Side-chain swaps in an antibody against a DUF433 protein

The target was a DUF433 domain-containing protein from Nitrospirota.

Target sequence: MSLNELRPDLLTLTAQGSIRIAETRITIESIIQGFRDGATPEEICQDFPALSLAQVYDVLAFYLTHQDAVESYLREQAQAAAGIRQELQVRHTTFLTNLRQRLTTRRSAAAPHA

Starting antibody Fv, numbered sequentially along each chain: VH: QVELVQSGAEVKKPGESLKISCKGSGYDFTKSTIGWVRQAPGKGLEWMGIIFLGNSKIRYSPSFQGQVTISADKSISTAYLQWSSLKASDTAMYYCAREISYNEPIDADYWGQGTLVTVSS VL: DIALTQPASVSGSPGQSITISCTGTSSAFNRDSYVSWYQQHPGKAPKLMIYEFSKRPSGVSNRFSGSKSGNTASLTISGLQAEDEADYYCSSSNPRGGLSVFGGGTKLTVL

In silico complex, binder last:
Amino acid sequence: MSLNELRPDLLTLTAQGSIRIAETRITIESIIQGFRDGATPEEICQDFPALSLAQVYDVLAFYLTHQDAVESYLREQAQAAAGIRQELQVRHTTFLTNLRQRLTTRRSAAAPHA
Amino acid sequence: QVELVQSGAEVKKPGESLKISCKGSGYDFTKSTIGWVRQAPGKGLEWMGIIFLGNSKIRYSPSFQGQVTISADKSISTAYLQWSSLKASDTAMYYCAREISYNEPIDADYWGQGTLVTVSS
Amino acid sequence: DIALTQPASVSGSPGQSITISCTGTSSAFNRDSYVSWYQQHPGKAPKLMIYEFSKRPSGVSNRFSGSKSGNTASLTISGLQAEDEADYYCSSSNPRGGLSVFGGGTKLTVL
């Protein structure tokens, strides 16, 4: 049973195999990545103006309730992206370097303060 | 069936206020977004900002933050774009557009007919 | 910083194919971004031709196709016809932050 069939009111499966939140173009990966990075549901909701706070909490609750299945989905999406990245890395190394740089800078800037 | 109808053309002087409208029909207005787009004479398209009608959130493009006000009246399915003090550089065609956030098909995209605003002394 | 770059103009003869490029910064083409293409005839509102990089809305001819490679999205028009003469804009929409940006536009002339 695919993830979207567990909550068809919350999750939509695209023809390309991506899972989006309800009627938005926001992927479940984006919400879960924010959660893994330590963002509160309120902070995630601020980042994605098309979502209600209730939807953000609902997605996070779904993730925690079905964590093994969602993690398996995330690994499958990451493997697909890694295959594409290898080809693009040959042609577009500058793009990947810039993305890594920005992610490293955000993590350092988000470090907690006493 | 989906339709966005904008208010008529405006001729104004610098310093005057203006509020133009965009009325949506044929769909659930509150399950959508309305974006505003400027096109100066002979120039390209520019996104100005967007209102998410489901939660009333508003996001302005940086160039337009503080320059205009976006709002809506959900009871009459109408979005607004407003200036408190017009400048000659505000002379342009203004479009409203519905971004895809409604039912099916997700590929639906509808534009108002445009409102020409002319600001001259 | 989000920017989309298009050529100012392109031209082709009836029956030929042409491609219009749209090159973005890394932030314009991140994992959350979607690119659309709009056609605008003089005095008319823009019309959506391609969304999500390569999908066609109902009623848009299959002569119009879209693709993406790295930080470049492309609109290809095959079998050029006189009515294809128009301005073409790419747009990047990002659900993170909720903002969109247009490219500078490309004038297509059919010779």

All structures and binding effects described here came from computation, not from measurement.

Design 1. Heavy Arg59→Ser was paired with light Tyr34→Thr, and predicted affinity fell sharply. In the parent, heavy Arg59 hydrogen-bonded to the backbone of target Gln46 and lay against target Pro49. Light Tyr34 hydrogen-bonded to target Arg20 and to the backbone of target Arg25. The shorter replacements probably could not reach these partners, but the variant could not be placed reliably on the target, and neither swap could be blamed alone.

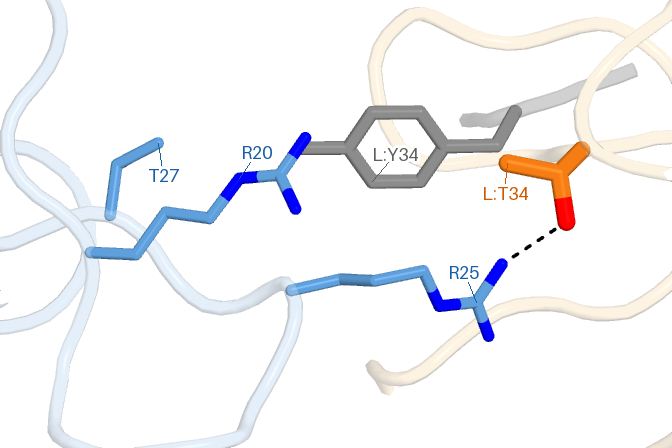
Light Tyr34→Thr, with the old side chain in gray, the new one in orange, and target Arg20, Arg25 and Thr27 in blue. The close-ups each come from a single predicted structure, whose polar contacts are dashed; the text counts only contacts that most of the models share.

Design 2. With light Glu52→Ser and light Gly98→Ile, the modelled interaction got much weaker. Glu52 had formed salt bridges with target Arg20 and Arg25, while Gly98 had only grazed target Pro49. No dependable binding geometry emerged. Losing the negative charge was a plausible cause, as was adding a branched side chain in place of glycine.

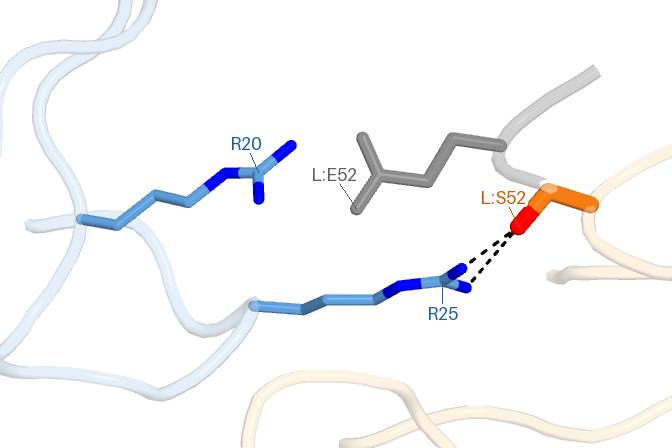
Light Glu52→Ser beside target Arg20 and Arg25.

Design 3. Light Glu52→Asp and light Ser93→Trp reduced predicted binding. Aspartate kept the charge but, being one carbon shorter, apparently lacked the reach for either salt bridge. Trp93 rested against target Arg25, which serine had hardly met. The antibody also shifted, gaining heavy-chain contacts but losing others, including the hydrogen bond from light Tyr34 to target Arg20.

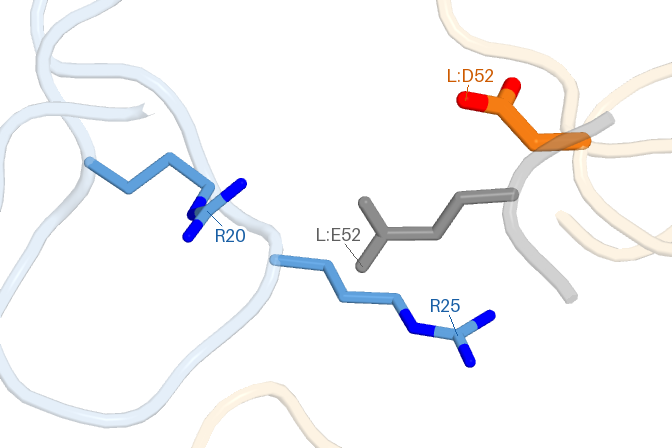
Light Glu52→Asp with target Arg20 and Arg25.

Design 4. The swaps were light Asp32→Tyr and light Arg96→Tyr, and predicted affinity dropped steeply. Asp32 had hydrogen-bonded to target Ser30, and Arg96 had made a salt bridge with target Asp47 while leaning on target Phe48. The new complex was too uncertain to interpret, but neutral rings may have been poor substitutes for one or both charged groups.

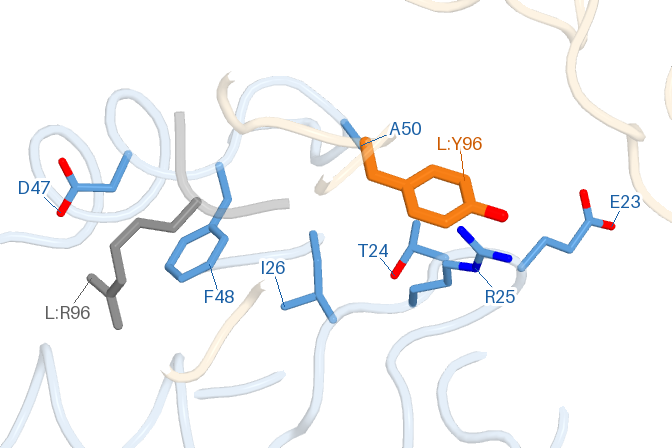
Light Arg96→Tyr, overlaid on the parent's pose, with target residues including Asp47 and Phe48.

Design 5. Heavy Ile100→Leu left predicted binding essentially unchanged. Neither side chain made a lasting contact with the target from this position in CDR-H3, the third heavy-chain binding loop, which probably explained why the exchange mattered so little. The starting antibody remained the parent.

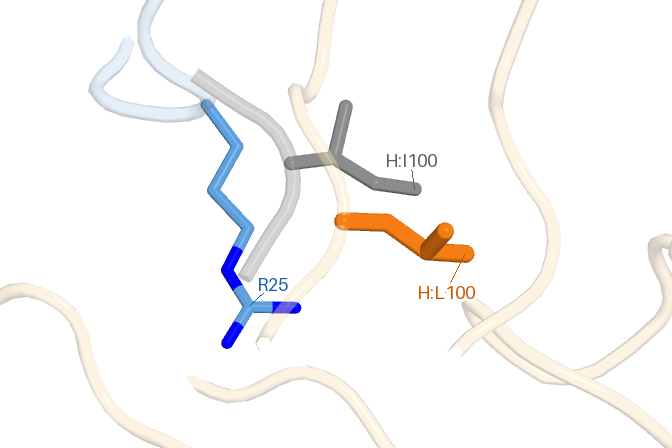
Heavy Ile100→Leu, shown with target Arg25.

Design 6. After heavy Ser101→Lys, predicted affinity stayed about level. Lysine might have paired with the nearby acid, target Glu23, but it only brushed that residue, as serine had. The antibody shifted and heavy Tyr102 settled against target Arg25, with no net benefit. The swap was not kept.

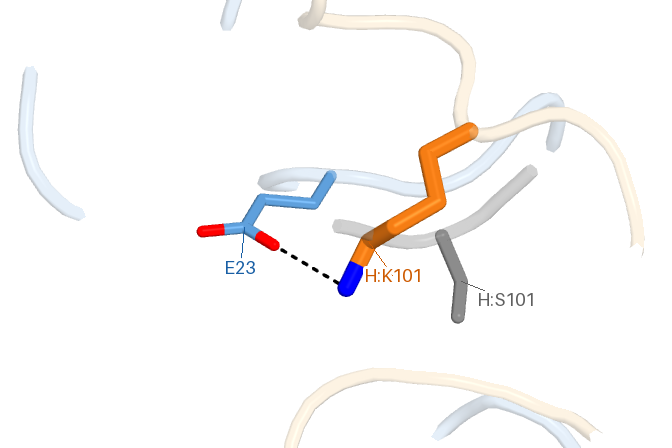
Heavy Ser101→Lys near target Glu23.

Design 7. Combining light Phe29→Leu with light Glu52→Leu greatly reduced predicted binding. Phe29 had no consistent target contact, though it may have supported its own loop. Leucine at light position 52 could not replace the salt bridges to target Arg20 and Arg25. That was a likely cause, although no trustworthy structure was obtained.

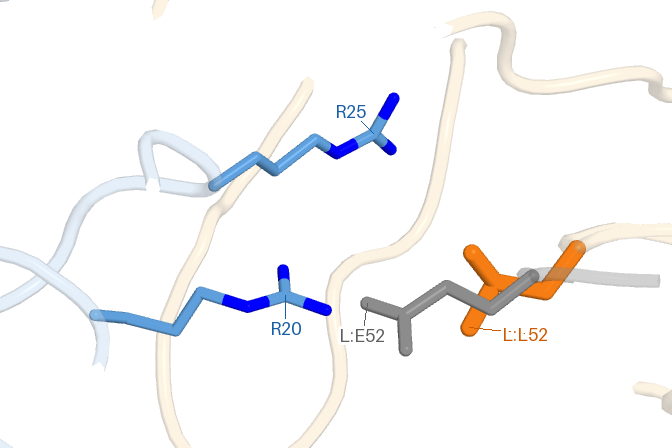
Light Glu52→Leu alongside target Arg20 and Arg25.

Design 8. Heavy Phe52→Tyr was paired with heavy Ile100→Leu, and predicted affinity rose. In CDR-H2, Tyr52 lay against target Pro49 and Ala50 just as phenylalanine had, and Leu100 still made no stable contact. Heavy Tyr102 came to rest on target Arg25, but it had done so in design 6 without benefit. Since Leu100 alone had been neutral, the tyrosine was the likelier contributor, although its contacts did not show why. This design became the parent, carrying both swaps forward.

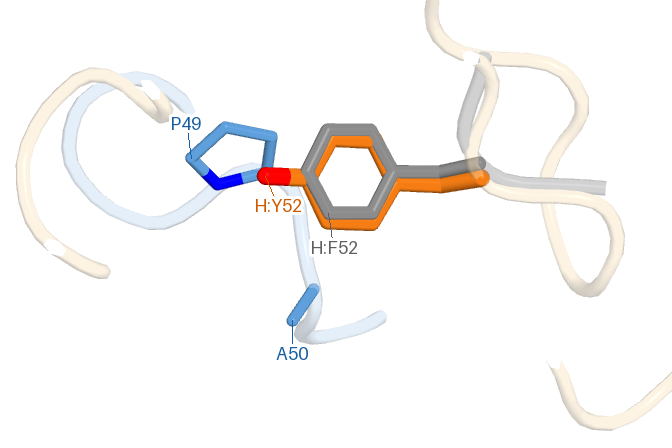
Heavy Phe52→Tyr beside target Pro49 and Ala50.

Design 9. With heavy Tyr52→Phe and light Gly98→Tyr, the modelled interaction got weaker. Heavy Phe52 still met target Pro49 and Ala50, and light Tyr98 now pressed on that proline too. Target Arg25 lost heavy Tyr102 but gained contact with heavy Pro105 and a salt bridge with heavy Asp107. Added contacts thus did not guarantee a gain. The result fitted a preference for tyrosine at heavy position 52, though the light-chain swap could also have been responsible.

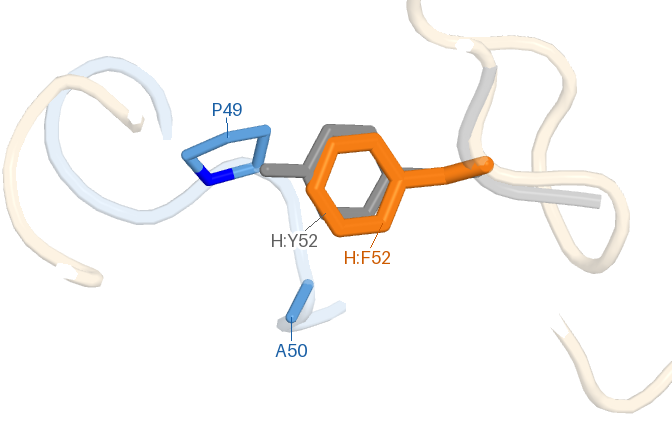
Heavy Tyr52→Phe with target Pro49 and Ala50.

Design 10. Light Lys55→Tyr and light Arg96→Leu lowered predicted affinity. Lys55 had hydrogen-bonded to target Gln16 while sitting near the like charge of target Arg20; tyrosine simply rested against that glutamine. Leu96 touched target Asp47 and Phe48 but could not form arginine's salt bridge, and the antibody moved. The lost polar bonds may have outweighed any relief from repulsion.

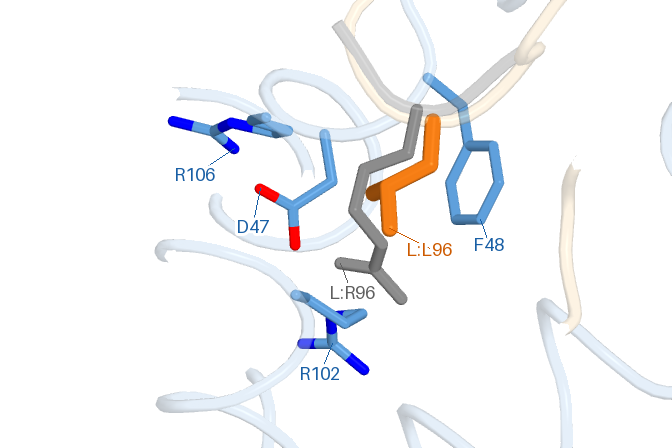
Light Arg96→Leu, with the parent overlaid on the new pose, near target Asp47 and Phe48.

Design 11. Heavy Asn103→Ser made no appreciable difference to predicted binding. Serine preserved the contact with target Glu23 but gave up asparagine's hydrogen bond to the backbone of target Ala22, suggesting that this bond contributed little. The parent was retained.

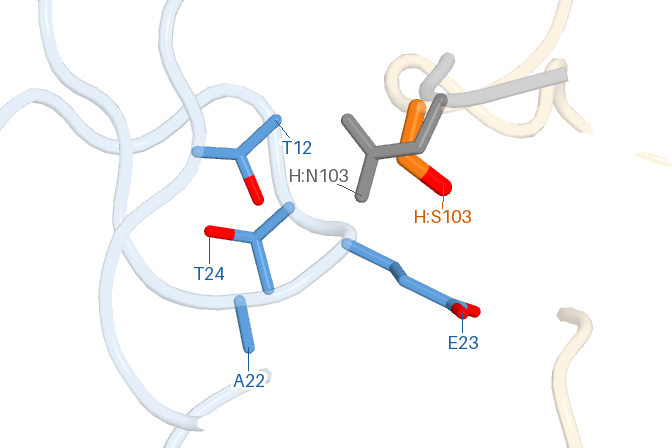
Heavy Asn103→Ser with target Thr12, Ala22, Glu23 and Thr24.

Design 12. The single swap light Glu52→His made the modelled interaction far weaker. In this parent, Glu52 formed a salt bridge with target Arg20 and lay along target Arg25. Histidine lost the bridge and scarcely reached Arg25, which also lost its contact with heavy Tyr102. This design isolated light position 52 and, together with designs 2, 3 and 7, suggested that the target's arginines favored both the charge and the length of glutamate.

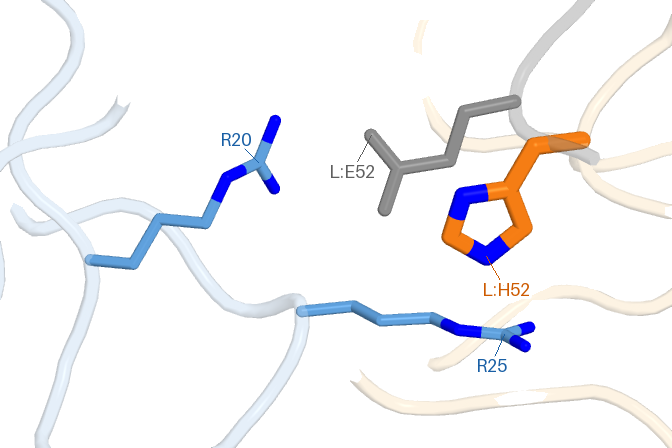
Light Glu52→His beside target Arg20 and Arg25.

Design 13. Heavy Ser101→Glu and heavy Asn103→Val together improved predicted binding. Val103 stayed against target Glu23 without the bond to target Ala22. Glu101 placed a negative charge near that same target glutamate, normally a liability, where serine had made no regular contact. Between them, heavy Tyr102 gained contact with target Arg20 and a backbone-to-backbone hydrogen bond with target Glu23. The loop may therefore have been better seated, though neither swap could be credited alone. Both passed into the new parent.

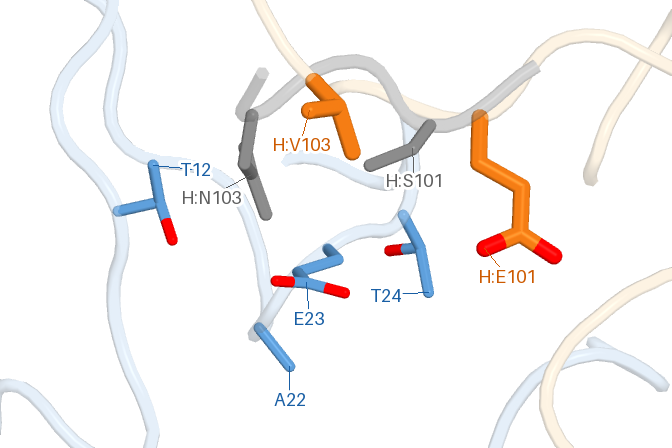
Heavy Asn103→Val and Ser101→Glu with target Thr12, Ala22, Glu23 and Thr24.

Design 14. Light Pro95→Val strengthened the modelled interaction. From CDR-L3, valine kept proline's contacts with target Arg25 and Ile26 and also reached target Phe48. The broader hydrophobic contact plausibly outweighed the accompanying loss of the hydrogen bond between light Tyr34 and target Arg20. This design became the parent.

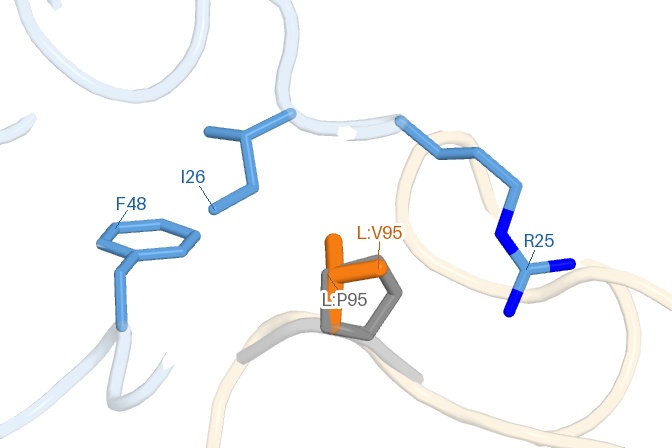
Light Pro95→Val among target Arg25, Ile26 and Phe48.

Design 15. When light Asp32→Val was combined with light Gly98→Tyr, predicted affinity fell a long way. Valine could not reproduce the hydrogen bond to target Ser30, and tyrosine added bulk where glycine had only skimmed target Pro49. Either could have been costly, and the complex was too uncertain to separate them.

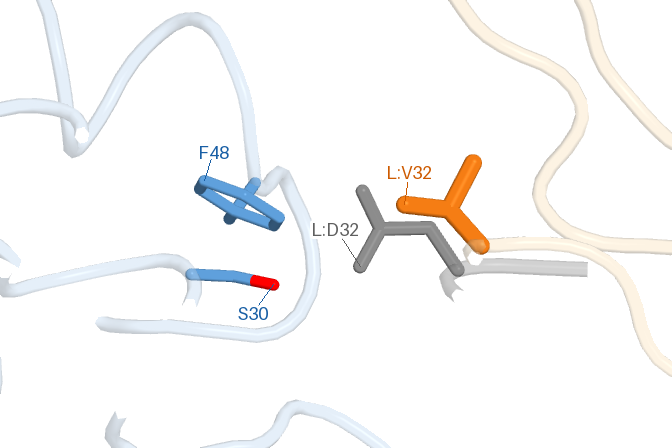
Light Asp32→Val, overlaid on the parent's pose, with target Ser30 and Phe48.

Design 14 was the best overall, with predicted binding greatly improved over the start and a confidently modelled interface. It carried heavy Phe52→Tyr, Ile100→Leu, Ser101→Glu and Asn103→Val, plus light Pro95→Val.

Final sequence: VH: QVELVQSGAEVKKPGESLKISCKGSGYDFTKSTIGWVRQAPGKGLEWMGIIYLGNSKIRYSPSFQGQVTISADKSISTAYLQWSSLKASDTAMYYCARELEYVEPIDADYWGQGTLVTVSS VL: DIALTQPASVSGSPGQSITISCTGTSSAFNRDSYVSWYQQHPGKAPKLMIYEFSKRPSGVSNRFSGSKSGNTASLTISGLQAEDEADYYCSSSNVRGGLSVFGGGTKLTVL

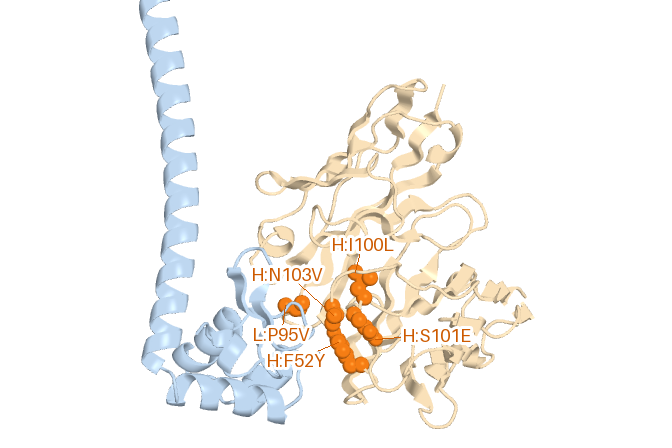
The final complex, with the target in pale blue, the antibody in pale orange, and side chains that differ from the start as orange spheres.

Overall, the predictions favored a binder that engaged two main patches. At target Arg20 and Arg25, they favored the long acidic side chain of light Glu52, accompanied by the aromatic rings of light Tyr34 and heavy Tyr102. Nearby, at target Glu23, heavy Glu101 and Val103 were preferred as a pair.

Along target Cys45 to Leu51, they favored nonpolar contact surrounded by hydrogen bonds. The ring of heavy Tyr52 covered target Pro49 and Ala50, while light Val95 and Arg96 met target Phe48, although the salt bridge from light Arg96 to target Asp47 was absent from the final model. Heavy Asn55, Lys57 and Arg59 and light Gly97 bonded to the target backbone. Outside these patches, light Asp32 supplied a polar partner for target Ser30.

The clearest thing to avoid was replacing light Glu52. Designs that changed light Asp32, Tyr34 or Arg96 or heavy Arg59, or enlarged light Gly98, also lost predicted affinity, but those swaps were only tested in pairs, so their individual costs remained uncertain.